A tyrosine, the only aromatic residue at the site, sits among leucines and acidic side chains on a helical stretch of this RepB family protein from Lactococcus lactis. A 77-residue minibinder lays its second helix along that stretch and reaches a polar patch near the target's N-terminus.

Target sequence: MSKNVKTIKELADELGTNKTRISRIINKNSISTQKIKNKIVLEDNSVSLIRQYFKNETQQCLALQDKKLLEEYKAEINDLKALKMPSQDTKEEQANRVNRKRN

Starting binder: SMLKIKIKILKIIVAILQFLIRILEKLIKKTSSDKITFKLLFSKNKYKRIKSHLEYLIKQYEEILKEQEEEERKKNN

Structure prediction before any mutation:
């Protein structure tokens, strides 16, 4: 049986995060822990689960940011295409947009 | 501390990226070429993505620093 145990602080340092985030992952996902000399330590399988959950949460957060920026980029491209592709009715359409105040 | 220095460097890089983004926005308004405009928008989007990822990293480092300072305060009590 391997004695490769890590403290919450050691794992947080390895993942480049804080102990609070590791503790939240442990509690949220009911990950098993051990207590040695009044310290909470993590065996290899618990460490592996925490690494997986941490990676997934980080990827989800960054993916949401990327999706927002991609949507903004697509909107900018579409606005530019509409501006650069005039139609024969463009004058009338522009006049209607200028009169956008509500009654 | 080493973490404070990392945060300071990252914030400088973010400021440079924001400056480049503002330059690209001005160039987009000045150019009449469709091809150049699309290239500038592509570059602007790339810099915005890098900036947002660095801002996330800065936030993570600031949370670690806050926790370290809380622990130091508790030790000195």
């Amino acid at each position: 049986m391997s004695k490769n145990v890590k403290t919450i602080k050691e794992l947080a340092d390895e993942l480049g995060t804080n102990k609070t985030r590791i503790s939240r992952i442990i509690n949220k996902n009911s990950i098993s822990t051990q207590k040695i000399k009044n310290k909470i330590v993590l065996e290899d399988n618990s460490v592996s689960l925490i690494r997986q959950y941490f990676k997934n949460e980080t990827q989800q957060c960054l993916a949401l940011q990327d999706k927002k920026l991609l949507e903004e980029y697509k909107a900018e491209i579409n606005d530019l295409k509409a501006l650069k592709m005039p139609s024969q009715d463009t004058k009338e359409e522009q006049a209607n947009r200028v009169n956008r105040k509500r009654n | 501390s080493m973490l404070k220095i990392k945060i300071k460097i990252l914030k400088i890089i973010v400021a440079i990226l924001q400056f480049l983004i503002r330059i690209l926005e001005k160039l987009i308004k000045k150019t009449s070429s469709d091809k150049i405009t699309f290239k500038l928008l592509f570059s602007k989007n790339k810099y915005k993505r890098i900036k947002s990822h660095l801002e996330y990293l800065i936030k993570q480092y600031e949370e670690i620093l806050k926790e370290q300072e809380e622990e130091e305060r508790k030790k000195n009590n």

All structures and binding effects here are computed, and only experiments could confirm them. Each variant is compared with its parent, the best design so far. Changes are always in the binder.

With F to M at position 38, the predicted effect is neutral, and the parent stays. The phenylalanine rests against the target's I77 and L80, while methionine keeps only I77. A flexible hydrophobic side chain apparently serves about as well as the ring.

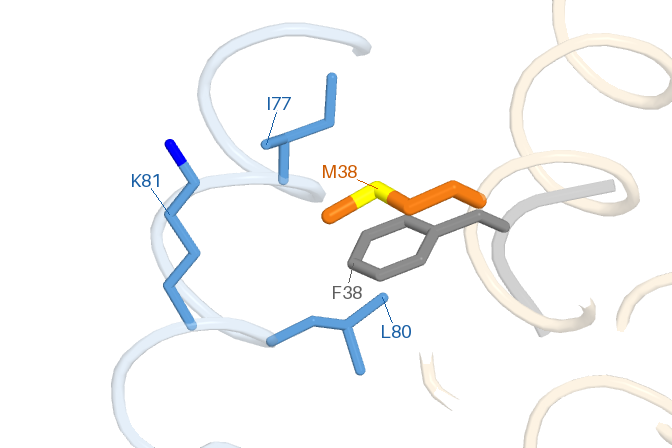
F to M at position 38 beside I77, L80 and K81, with the old side chain gray, the new one orange and target residues blue. The close-ups each come from a single predicted structure, whose polar contacts are dashed; the description keeps to bonds found in a majority of the models.

The variant with K to E at position 44 is predicted to bind far worse. The lysine forms a salt bridge with the target's E76, and with glutamate the binder cannot be placed reliably. Bringing like charges together is the likely cause.

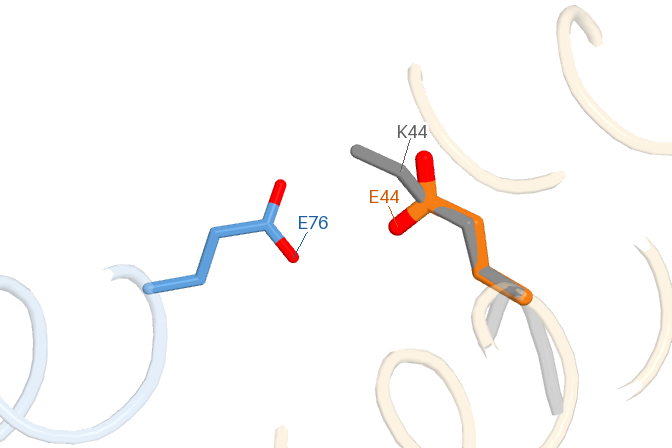
K to E at position 44 near the target's E76, with the variant laid onto the parent's pose.

Changing E to M at position 71 has a strongly negative predicted effect. The glutamate pairs with the target's K19, whereas methionine finds no lasting partner and the binder shifts. That salt bridge seems to help anchor this end of the helix.

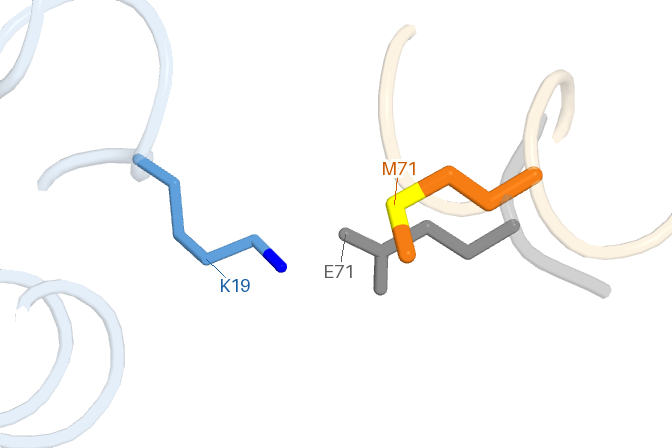
E to M at position 71 near the target's K19.

With F to E at position 38, the design is expected to be a much weaker binder. No dependable arrangement of the complex emerges. Since methionine is tolerated here, the trouble is probably a charge facing the target's hydrophobic I77 and L80.

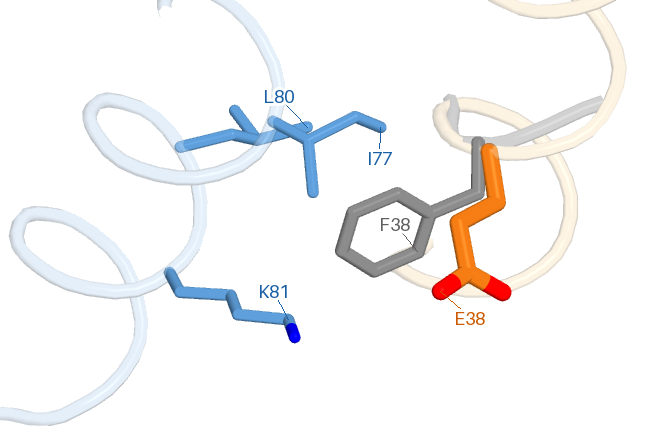
F to E at position 38 near the target's I77, L80 and K81, with the variant laid onto the parent's pose.

Combining N to L at position 45 with K to F at position 48 is predicted to make binding far worse. In the parent, N45 hydrogen-bonds to the backbone of the target's L69 and touches Y73, while K48 lies against L69 and pairs with E72. Neither new side chain can make those polar bonds, but the variant's placement is uncertain and the blame cannot be divided.

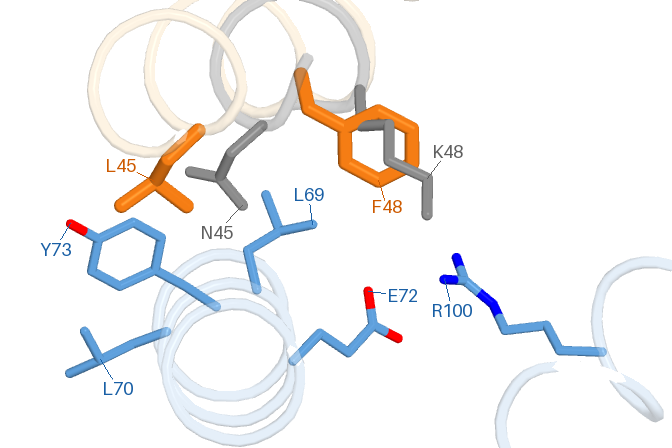
N to L at position 45 and K to F at position 48, near the target's L69, L70, E72 and Y73.

For L to F at position 41 together with Q to D at position 60, the predicted effect is strongly negative. The ring extends the leucine's contact with the target's E76 to Y73, I77 and L80. The aspartate hydrogen-bonds to the target's T17 and N18 and pairs with R21, which glutamine only grazes. The binder's T31 backbone gains a hydrogen bond to the target's K84, though its D34 and F38 stop packing against K84 and L80, respectively. These mostly richer contacts do not explain the result.

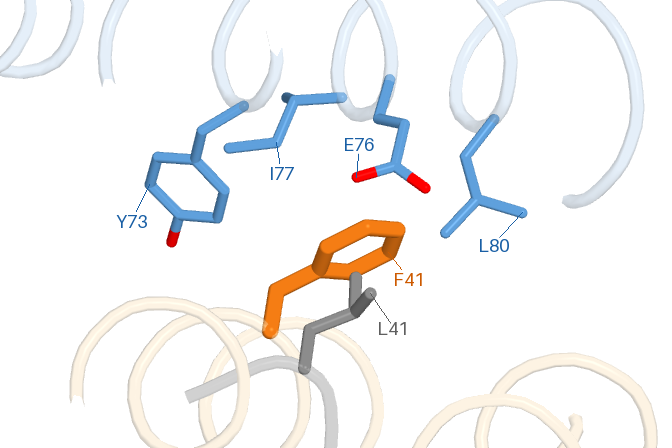
L to F at position 41 among the target's Y73, E76, I77 and L80.

The variant with E to K at position 63 is predicted to bind much worse. Its position on the target becomes uncertain, although the glutamate merely brushes the target's N18. Contacts say little here, but a positive charge may be unwelcome near the target's K19 and R21.

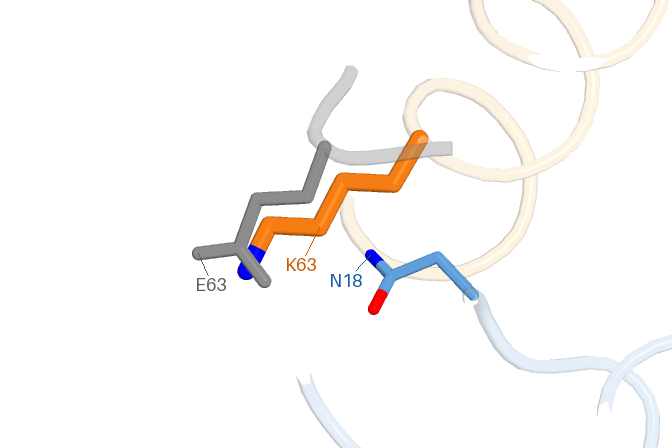
E to K at position 63 near the target's N18.

Changing I to Q at position 64 gives what is expected to be a stronger binder, and this becomes the parent. Isoleucine simply leans on the target's T17 and N18. Glutamine lies along G16 and T17 and hydrogen-bonds to D13 and the T17 backbone. Its amide plausibly suits this loop by satisfying polar groups that a hydrocarbon can only cover.

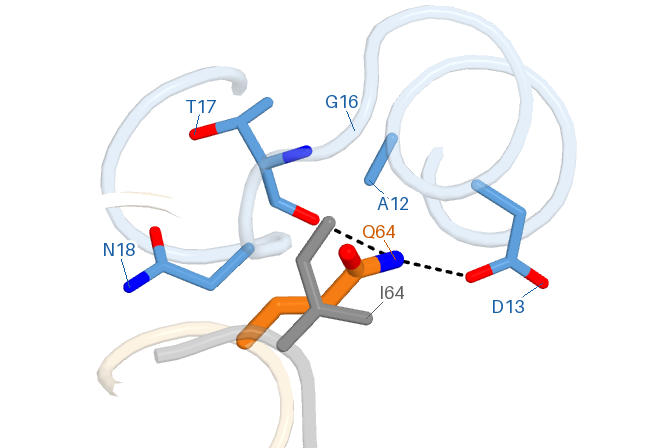
I to Q at position 64 beside the target's A12, D13, G16, T17 and N18.

With S to Y at position 52 and E to V at position 67, the predicted effect is strongly negative. The serine hydrogen-bonds to the target's Q65. The glutamate lies against N18 and K19, accepting hydrogen bonds from the T20 side chain and the backbone of K19 and T20. The variant has no reliable fit, perhaps because valine cannot make these bonds or because tyrosine is too bulky.

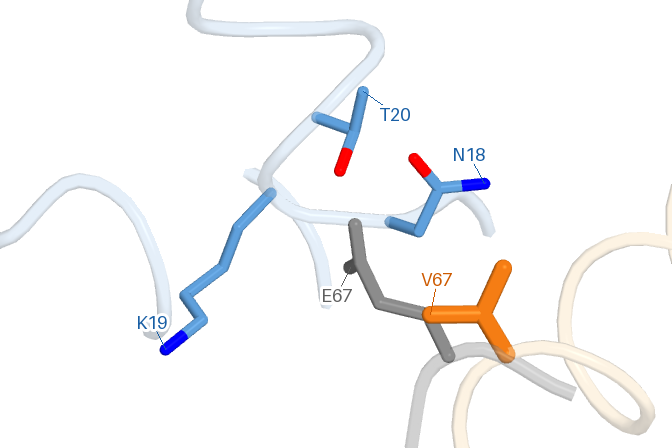
E to V at position 67 near the target's N18, K19 and T20.

Changing L to I at position 41 leaves predicted binding about the same, so leucine stays. Isoleucine adds the target's Y73 and I77 to the existing E76 contact, without an evident benefit.

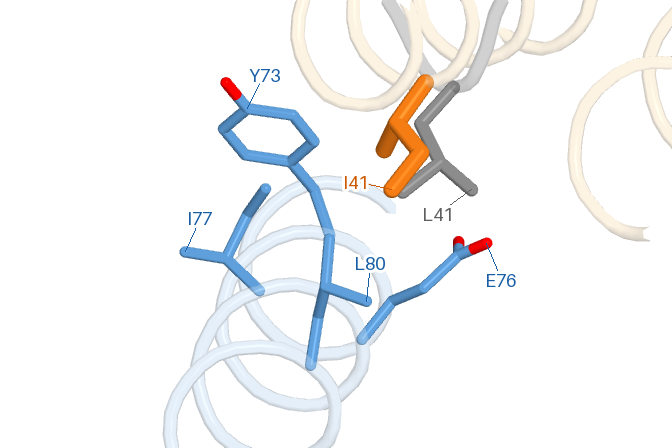
L to I at position 41 among the target's Y73, E76, I77 and L80.

A variant carrying R to I at position 49 and E to K at position 67 is expected to be a far weaker binder. It has no trustworthy placement. Isoleucine cannot replace the arginine's salt bridge to the target's D66, and lysine puts a positive charge where glutamate bonds to K19 and T20. Either could be responsible.

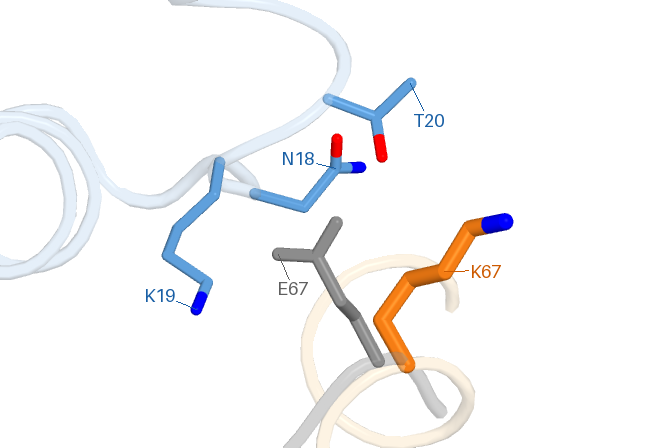
E to K at position 67 near the target's N18, K19 and T20.

Pairing H to R at position 53 with E to Q at position 63 has a large negative predicted effect. Histidine rests on the target's L62 and D66 and hydrogen-bonds to D66; arginine keeps L62 and forms a salt bridge with D66. The new glutamine sits more closely against the target's N18. Other contacts come and go, with the binder's R49 no longer packing against D66 and its Q64 leaving G16. The arginines may compete for D66, though losing the charge at position 63 could also matter.

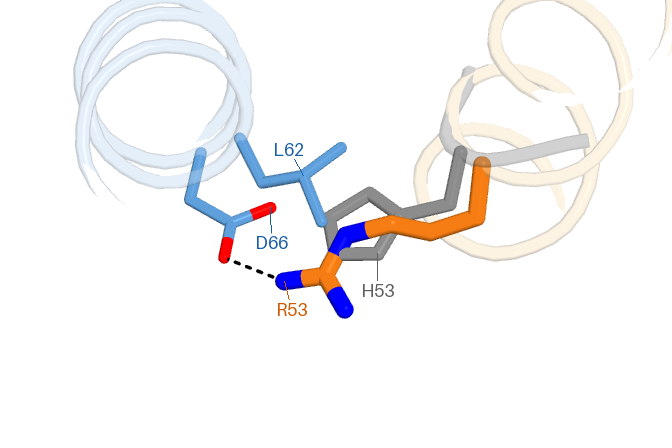
H to R at position 53 beside the target's L62 and D66.

On its own, H to W at position 53 is predicted to bind far worse. Tryptophan still hydrogen-bonds to the target's D66 but loses L62, and new contacts from the binder's N45 and R49 to the target's L69 do not compensate. Both replacements at position 53 are larger than histidine, suggesting limited room.

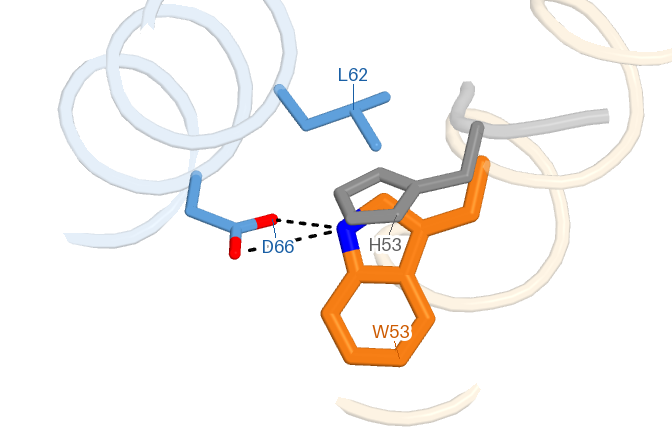
H to W at position 53 beside the target's L62 and D66.

For K to H at position 44, the predicted effect is negative. The salt bridge to the target's E76 disappears and histidine makes no consistent contact, although the binder's L41 gains the target's Y73 and I77. Shorter and mostly uncharged, histidine seems a poor substitute, if less harmful than glutamate.

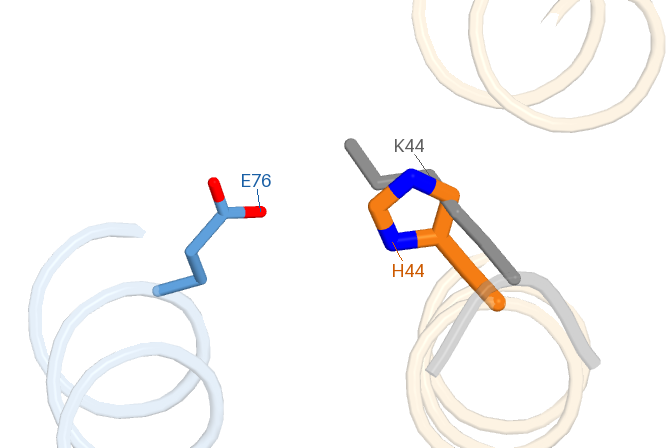
K to H at position 44 near the target's E76.

With S to N at position 52 and Q to Y at position 64, the design is expected to be a much weaker binder. Asparagine gives up the serine's hydrogen bond to the target's Q65. Tyrosine still bonds to D13 and covers G16 and T17, but misses the T17 backbone bond. The binder's L41 and N45 gain some packing, while its E67 loses its bonds to the target's T20. The lost hydrogen bonds may explain the decline, though neither change is isolated.

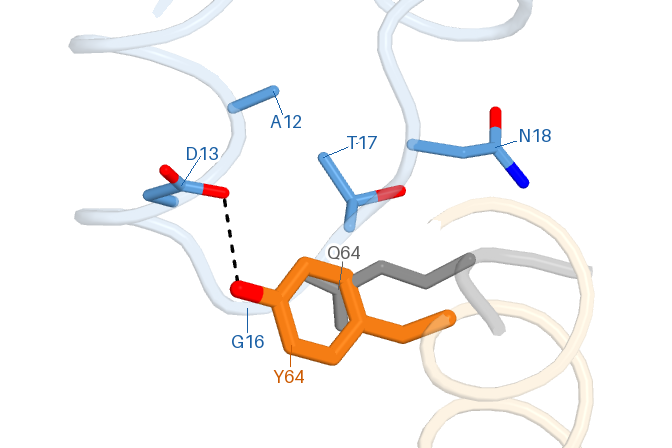
Q to Y at position 64 beside the target's A12, D13, G16, T17 and N18.

The variant with N to F at position 45 and L to Y at position 57 is predicted to bind better, and both changes are kept. In this parent the asparagine touches only the target's Y73, whereas phenylalanine spans L69, L70 and Y73. Tyrosine reaches the target's T58, where leucine has no regular partner. The binder's L41 and F42 gain the target's I77 and Y73, respectively, while its K48 loses the salt bridge to E72. Fuller hydrophobic burial probably outweighs that loss, but the credit belongs to the pair.

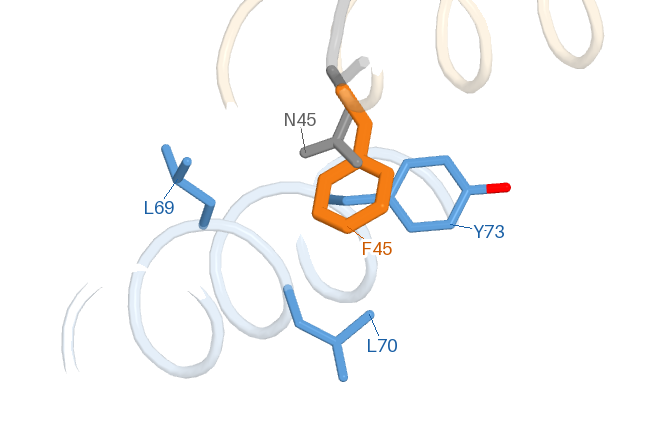
N to F at position 45 against the target's L69, L70 and Y73.

This is the best design overall, carrying Q64, F45 and Y57. It is predicted to bind far better than the starting design, and its interface is modelled with confidence.

Final binder: SMLKIKIKILKIIVAILQFLIRILEKLIKKTSSDKITFKLLFSKFKYKRIKSHLEYYIKQYEEQLKEQEEEERKKNN

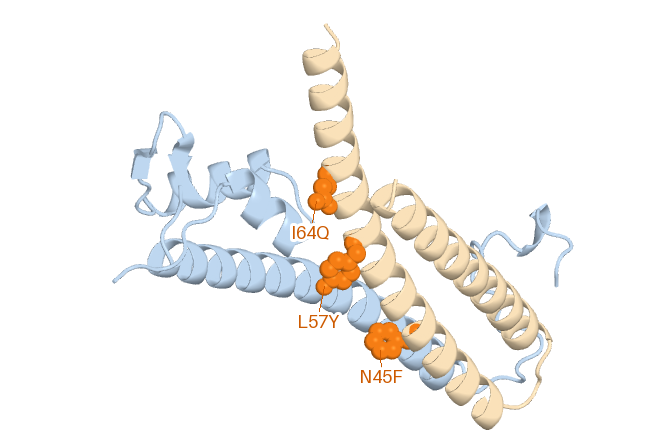
The final complex, with the target pale blue, the binder pale orange and side chains that differ from the start shown as orange spheres.

The predictions favor a helix that covers the target's hydrophobic strip from L69 to L80. That means phenylalanine or methionine at binder position 38, leucine or isoleucine at 41, and phenylalanine at 45, tested only together with tyrosine at 57. Further along, they favor histidine at 53 against the target's L62 and D66, and glutamine at 64 bonding to D13 and the T17 backbone.

They also favor matched charges, with the binder's K44 facing the target's E76 and its E71 facing K19. The binder's R49, S52 and E67 are worth keeping for their bonds to the target's D66, Q65 and K19–T20, although each is altered only in paired changes. The things to avoid are an acid at 38 or 44, a lysine at 63, extra bulk at 53, and giving up the salt bridges at 44 or 71. Added contacts alone do not ensure better predicted binding.